Designing a minibinder against a cytidyltransferase

Let us begin with a phenylalanine. It sits on a strand of our target, a cytidyltransferase, offering its aromatic ring to a site made of strands, helices and loops. Facing it is a minibinder of 67 residues. Every structure and binding outcome we discuss is computed, not measured.

Here is the target: MSGRIVVISGYFNPIHSGHLDYIDAASDLGDFLVVIINNDDQVKIKGSTPFMSEDERQRVVSSIKGVHYTYVSTDEDESVSNSLLNIYYLFRDNYDFIDMTFANGGDRKEGGIPEEEVCNRFGIKMAYNVGGEKTQSSSNLIKEAQDNGAI

And here is the starting binder: EDIFFEIVKRIVLFRRNGSSEAEREPTLNSLRNFLDSDKPLSPEYREQIRAVVDGEADIEELRRSFQ

In silico complex, binder last:
Amino acid sequence: MSGRIVVISGYFNPIHSGHLDYIDAASDLGDFLVVIINNDDQVKIKGSTPFMSEDERQRVVSSIKGVHYTYVSTDEDESVSNSLLNIYYLFRDNYDFIDMTFANGGDRKEGGIPEEEVCNRFGIKMAYNVGGEKTQSSSNLIKEAQDNGAI
Amino acid sequence: EDIFFEIVKRIVLFRRNGSSEAEREPTLNSLRNFLDSDKPLSPEYREQIRAVVDGEADIEELRRSFQ
Repeated sequence: MSGRIVVISGYFNPIHSGHLDYIDAASDLGDFLVVIINNDDQVKIKGSTPFMSEDERQRVVSSIKGVHYTYVSTDEDESVSNSLLNIYYLFRDNYDFIDMTFANGGDRKEGGIPEEEVCNRFGIKMAYNVGGEKTQSSSNLIKEAQDNGAI
Repeated sequence: EDIFFEIVKRIVLFRRNGSSEAEREPTLNSLRNFLDSDKPLSPEYREQIRAVVDGEADIEELRRSFQ
């Protein structure tokens, strides 16, 4: 039996039910799910504000059933390429066979994903359209709250 | 060796920035989620992890045993 490692990433700022659907779909692709959480600086680069610190977001996501490991991104751009490579090396030297997939949601298309280079170089498989059509977003929730005067 | 226990070892040994305090609760959550899964693990290893999750054993002692 081979251990199939699935890796996803996300901002979770804030977390919502669409994230749970994404996590559930990703967990079905393998045996062990790792979730990379974009750090607070990456939230700011994206043009948003951290509603919860990266440590708080990690603690929340790590408590979700089916999530076996969480990693706060060490990347300084909008990608998680360096984080993904660090996770790859965390497990590589201790397996006779590394089976790792980087899974992407429906809003990311083949050919336009910055992590493709590291995945191709190190033999990390890529999956697309994980979790199906996006039904909620953190930016929509923030906009609705602003429109309603709650924030 | 047990492939899933090797994964557990890596989770326990990893430190993001050399400090264990910020990683303590996420690490315990990871171990708890692993125990709740149906992944094969020997009864001895499962009990070792359970003792840490329930606060009956120290996670830092578990970490040292893996080094």

The binder's first helix lies against target F32 and F91, while its second runs past target Q58, S62 and H68. All mutations are in the binder, and I say "target" whenever a residue belongs to the other chain.

Candidate 1. I3A, I7L and P26V, compared with the starting binder, produce tighter predicted binding. In the first helix, A3 gives up contact with target Y95, while L7 still rests on target F32 and F91. In the second, V26 reaches target R59 and S62 as well as Q58. Replacing proline may improve both the helix and its packing, but the mutations share the credit, and all three enter the running best.

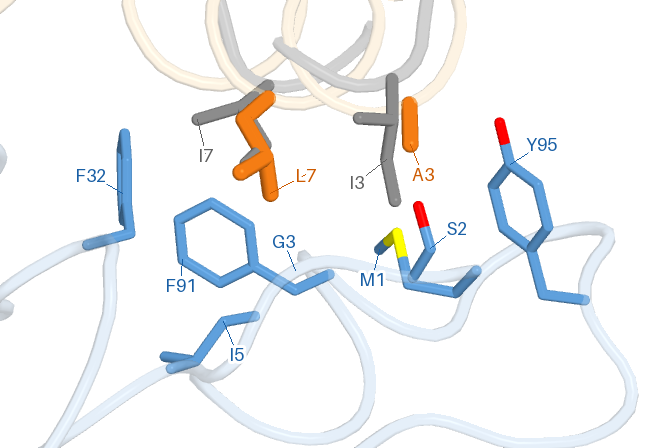
I7L and I3A are shown with old side chains in gray, new ones in orange, and target residues including F32, F91 and Y95 in blue. The close-ups each come from a single predicted structure, whose polar contacts are dashed; the text follows the consensus of the predictions, so the two can differ.

Candidate 2. The sequence containing I11Y, N29H and K39N is predicted to bind far more loosely. It alters the packing on target F32 and Y69, a hydrogen bond to target S62 and a salt bridge to target D31. No reliable pose emerges, so we cannot say which matters most.

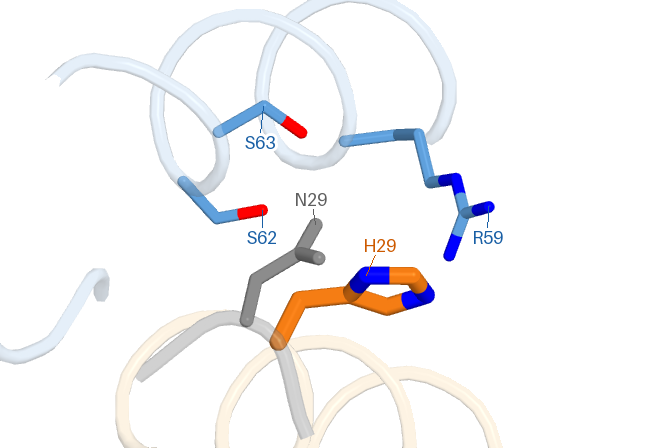
N29H is shown with target R59, S62 and S63.

Candidate 3. F4E, N33Q and K39N, placed in the running best, shift predicted binding sharply for the worse. N33 hydrogen-bonds to the backbone of target S62, I64 and V67; the longer glutamine bonds to target I64 and G66 instead. Positions 4 and 39 both leave target D31, plausibly because one gains a repelling charge and the other loses an attracting one.

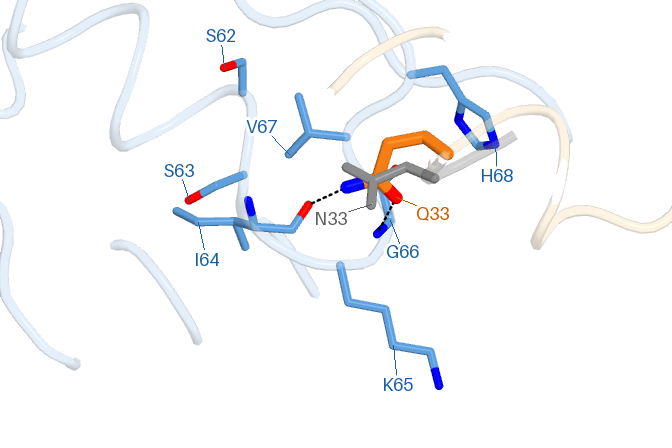
N33Q is shown with target S62 through H68.

Candidate 4. The binder with L7I and V26P is expected to bind less avidly than the running best. I7 loses target F91, and proline touches only target Q58. Since A3 stays in place, this reversal suggests that L7, V26 or both contribute to the earlier gain.

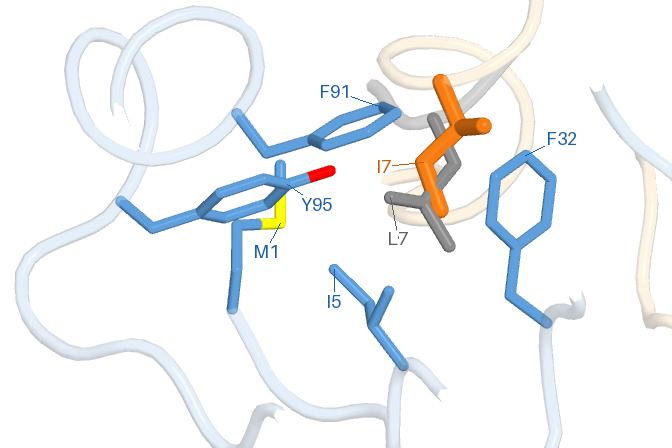
L7I is shown with target I5, F32 and F91.

Candidate 5. For V26I, the predicted result is a gain over the running best. Isoleucine meets the same target residues as valine: Q58, R59 and S62. Its extra carbon may fit more snugly against the nonpolar stretches of those side chains. We carry I26 forward.

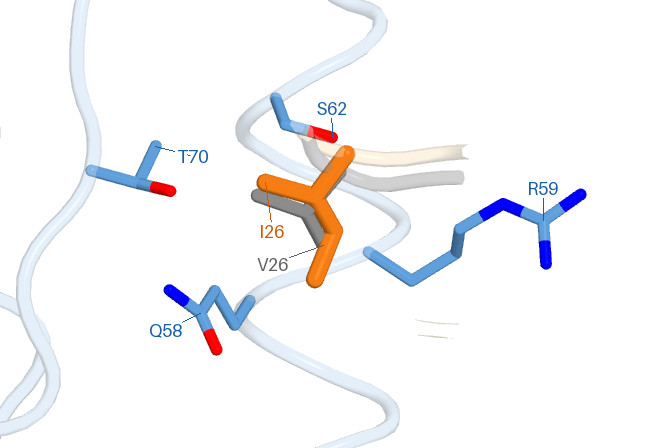
V26I is shown with target Q58, R59 and S62.

Candidate 6. Applied to the running best, L7Y and F34M strongly disfavor modelled binding. Y7 keeps leucine's partners, target I5, F32 and F91, and adds a hydrogen bond to the backbone of target G3. M34 still touches target F32 and H68. These contacts do not explain the loss.

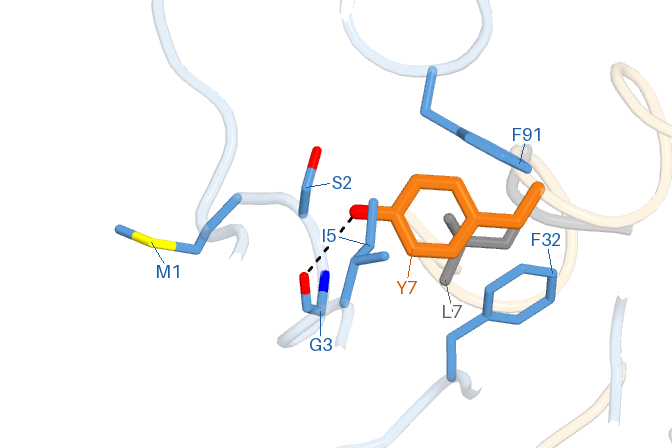
L7Y is shown with target G3, I5, F32 and F91.

Candidate 7. E25D, I26H and S30I produce much looser predicted binding than the running best. The binder can no longer be placed with confidence. Isoleucine lacks the hydroxyl with which S30 can bond to the backbone of target H68, and the other two mutations may disturb the second helix's packing around target R59.

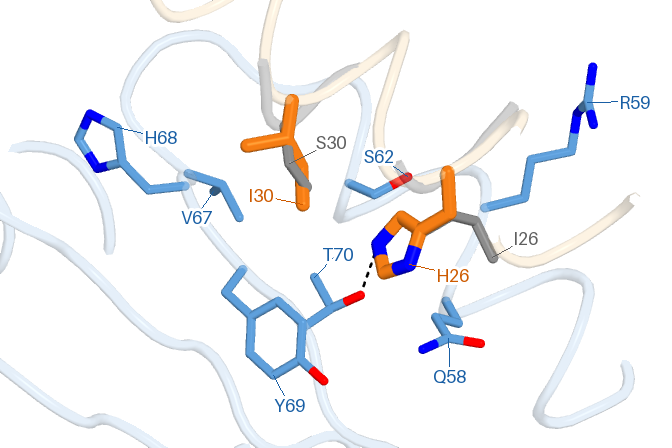
I26H and S30I are shown with target Q58, R59, S62 and H68.

Candidate 8. The sequence containing F4S is predicted to bind more loosely. The phenylalanine lies against target G3 and D31, whereas serine only grazes target F32. L7, I11 and I26 each lose a partner too, so the ring may help seat the binder more broadly.

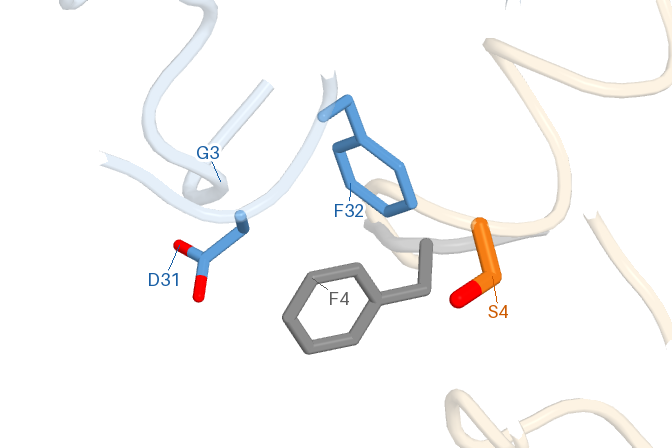
F4S is shown with target G3, D31 and F32.

Candidate 9. N33R and F34L, placed in the running best, shift predicted binding very unfavorably, leaving no trustworthy pose. Arginine is probably too long to reproduce asparagine's bonds to the target backbone, and leucine may cover target F32 and H68 less well than a ring does.

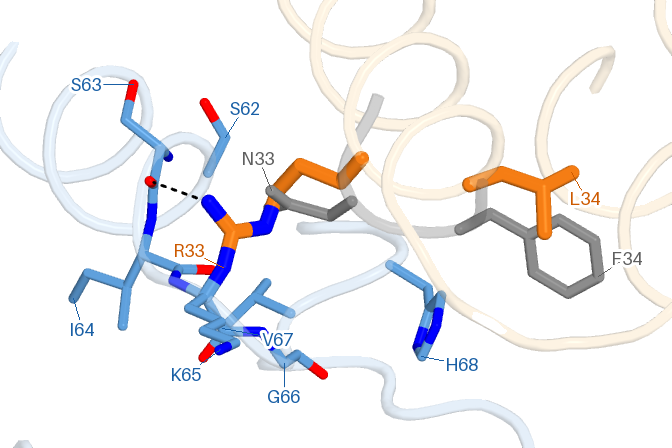
N33R and F34L are shown with target S62 through H68.

Candidate 10. The binder with I11V and K39S is expected to bind far less avidly than the running best. The smaller valine touches target Y69 instead of F32, serine gives up the loop's salt bridge to target D31, and the whole binder shifts. Either mutation could be responsible.

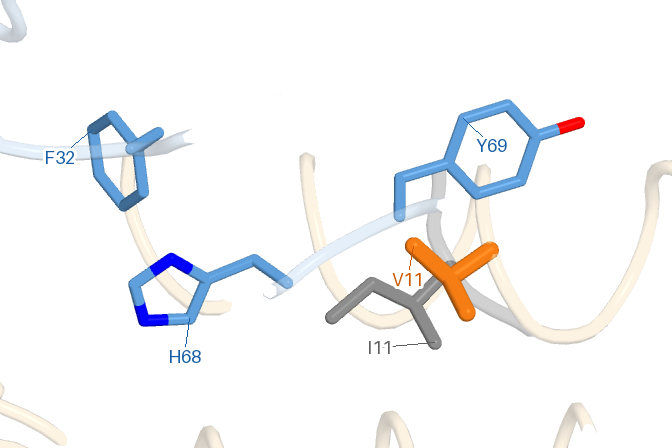
I11V is shown with target F32, H68 and Y69.

Candidate 11. For F4R, I11Q and N29R, the computed result is a large loss relative to the running best. Two hydrophobic side chains near target D31 and F32 become charged or polar, and a bulky arginine replaces the amide bonded to target S62. Without a dependable pose, these remain only possible causes.

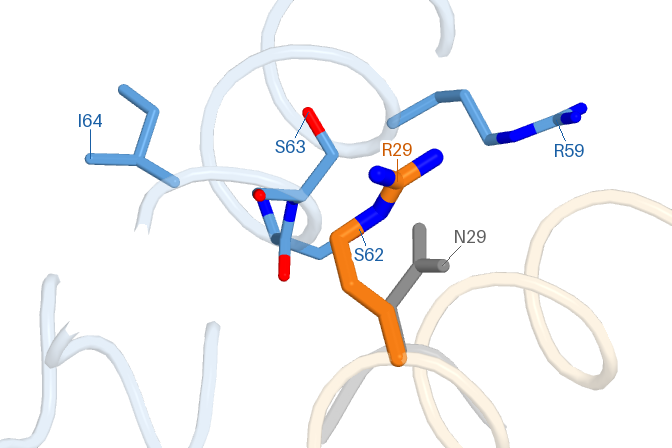
N29R, laid onto the earlier design's pose, is shown with target R59, S62 and S63.

Candidate 12. Applied to the running best, F14R and I59L favor predicted binding. In the loop after the first helix, F14 touches target L90; arginine instead lies against target Y69 and hydrogen-bonds to the backbone of target T70. R10 gains a salt bridge with target D93, although S30 loses its bond to target H68. Position 59, in the fourth helix, makes no lasting contact either way, so R14 is the likelier contributor, though it is not tested alone. We keep both.

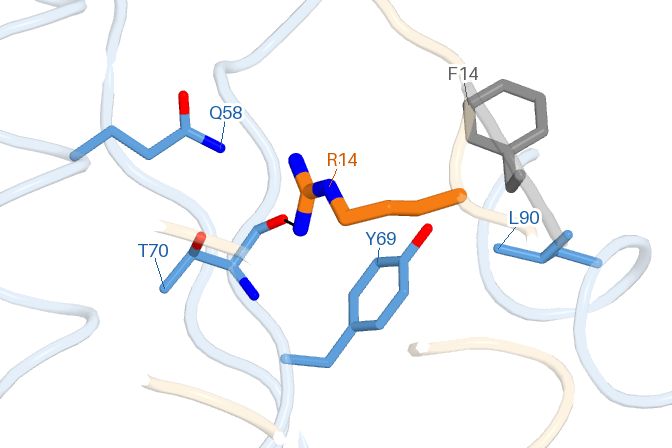
F14R is shown with target Y69, T70 and L90.

Candidate 13. E6V, E25Q and K39N produce far looser modelled binding than the running best. Position 6 moves from target Y95 to target F91 and N94, while Q25 stays on target R59. The salt bridge to target D31 disappears and the binder shifts, perhaps because it has lost that tether.

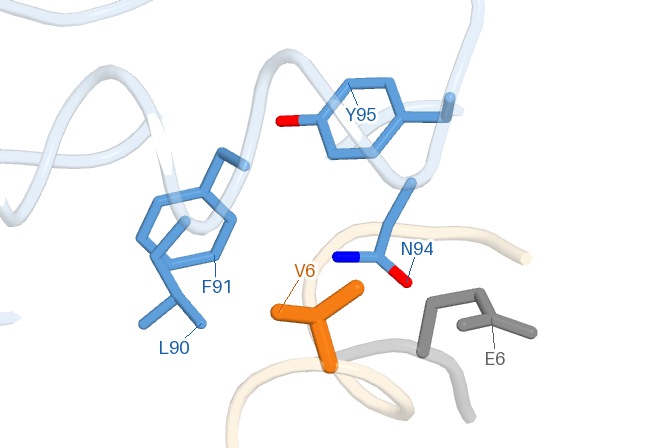
E6V is shown with target F91, N94 and Y95.

Candidate 14. The sequence containing F4S, now alongside R14 and L59, is predicted to bind much more loosely. Serine again loses target D31 and merely brushes target F32. A3, E6 and L7 also lose contacts, supporting the idea that the ring steadies the first helix.

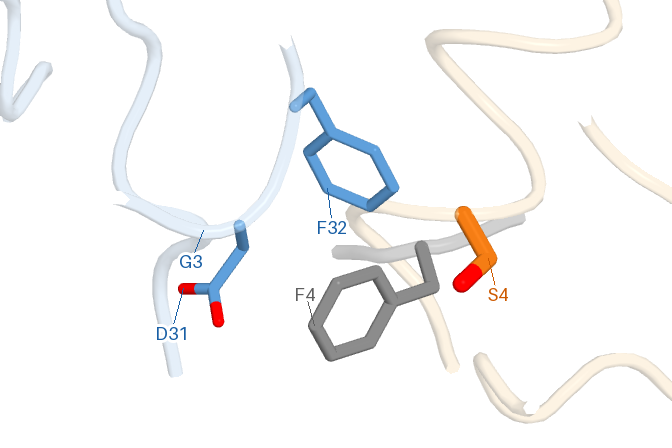
F4S is shown with target G3, D31 and F32.

Candidate 15. I26V, placed in the running best, leaves predicted binding about where it is. Both side chains touch target Q58, R59 and S62. Isoleucine's earlier advantage may therefore depend on the surrounding sequence. I26 stays.

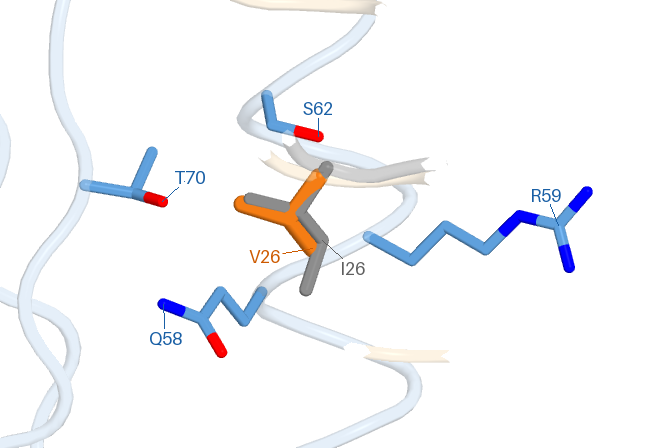
I26V is shown with target Q58, R59 and S62.

Candidate 16. The binder with N29S is expected to bind about as avidly as the running best. Serine gives up target S62 and S63 but hydrogen-bonds to target R59, so one polar contact seems to compensate for another. We retain N29.

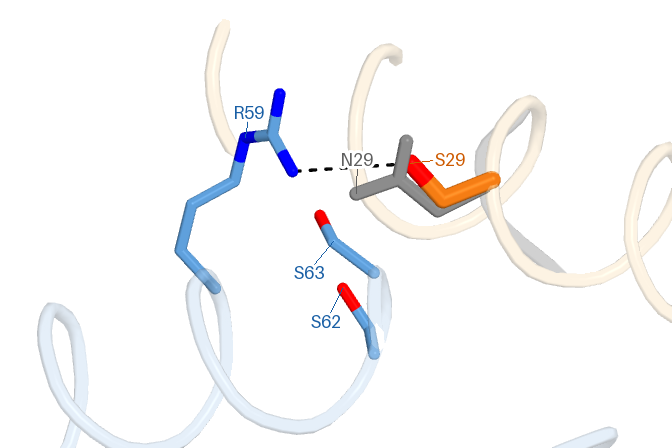
N29S is shown with target R59, S62 and S63.

Candidate 17. For E6V, I11Q and R14Q, the predicted result is a heavy loss relative to the running best. V6 spreads across target L90, F91 and Y95, but Q11 leaves target F32 for Y69, and Q14 bonds to target Y69 instead of the T70 backbone. The new contacts apparently cannot make up for the old.

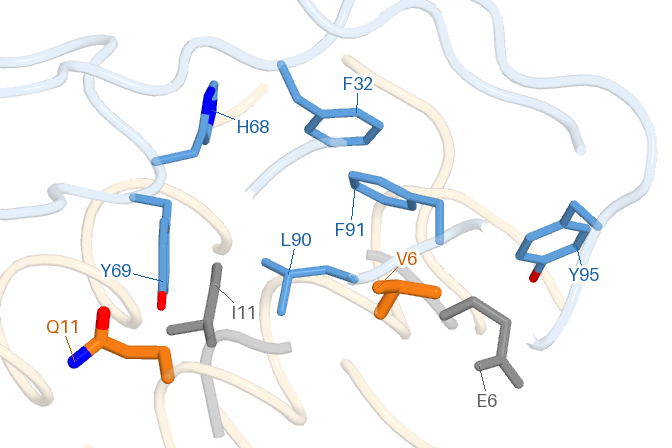
E6V and I11Q are shown with target F32, Y69, F91 and Y95.

Candidate 18. Applied to the running best, D2M, I11E and N33T strongly disfavor predicted binding, and the pose becomes uncertain. D2 has no regular target partner to lose. More likely, glutamate is unwelcome beside target F32, or threonine cannot replace asparagine's bonds to the target backbone.

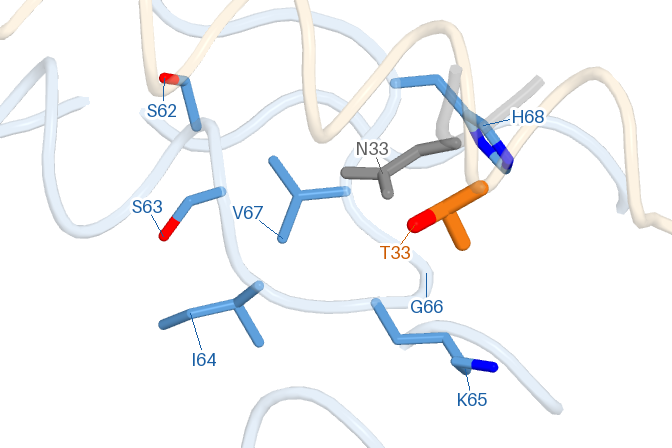
N33T, laid onto the earlier design's pose, is shown with target S62 through H68.

The best design overall is candidate 12, carrying I3A, I7L, F14R, P26I and I59L. It is predicted to bind far better than the start, with a confidently modelled interface.

Here is its sequence: EDAFFELVKRIVLRRRNGSSEAEREITLNSLRNFLDSDKPLSPEYREQIRAVVDGEADLEELRRSFQ

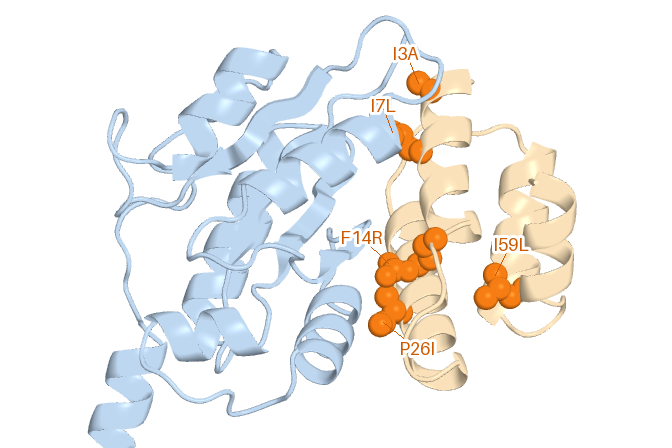
The final complex is shown with the target in pale blue, the binder in pale orange and side chains that differ from the start as orange spheres.

So what does this target want? The predictions favor hydrophobic cover for target F32, supplied by L7, I11 and F34, with L7 also reaching target I5 and F91. Beside target D31, they favor the ring of F4 and the positive charge of K39. They also favor side chains that hydrogen-bond to the target backbone: asparagine at 33 and arginines at 10 and 14. Position 26 suits a branched hydrophobic residue, isoleucine or valine, and position 29 accepts a small polar one, asparagine or serine.

The clearest thing to avoid is serine at position 4, which weakens predicted binding on its own. The predictions also discourage proline at 26, polar residues at 11, and replacing N33 or K39, though those warnings come from mutations made in combination.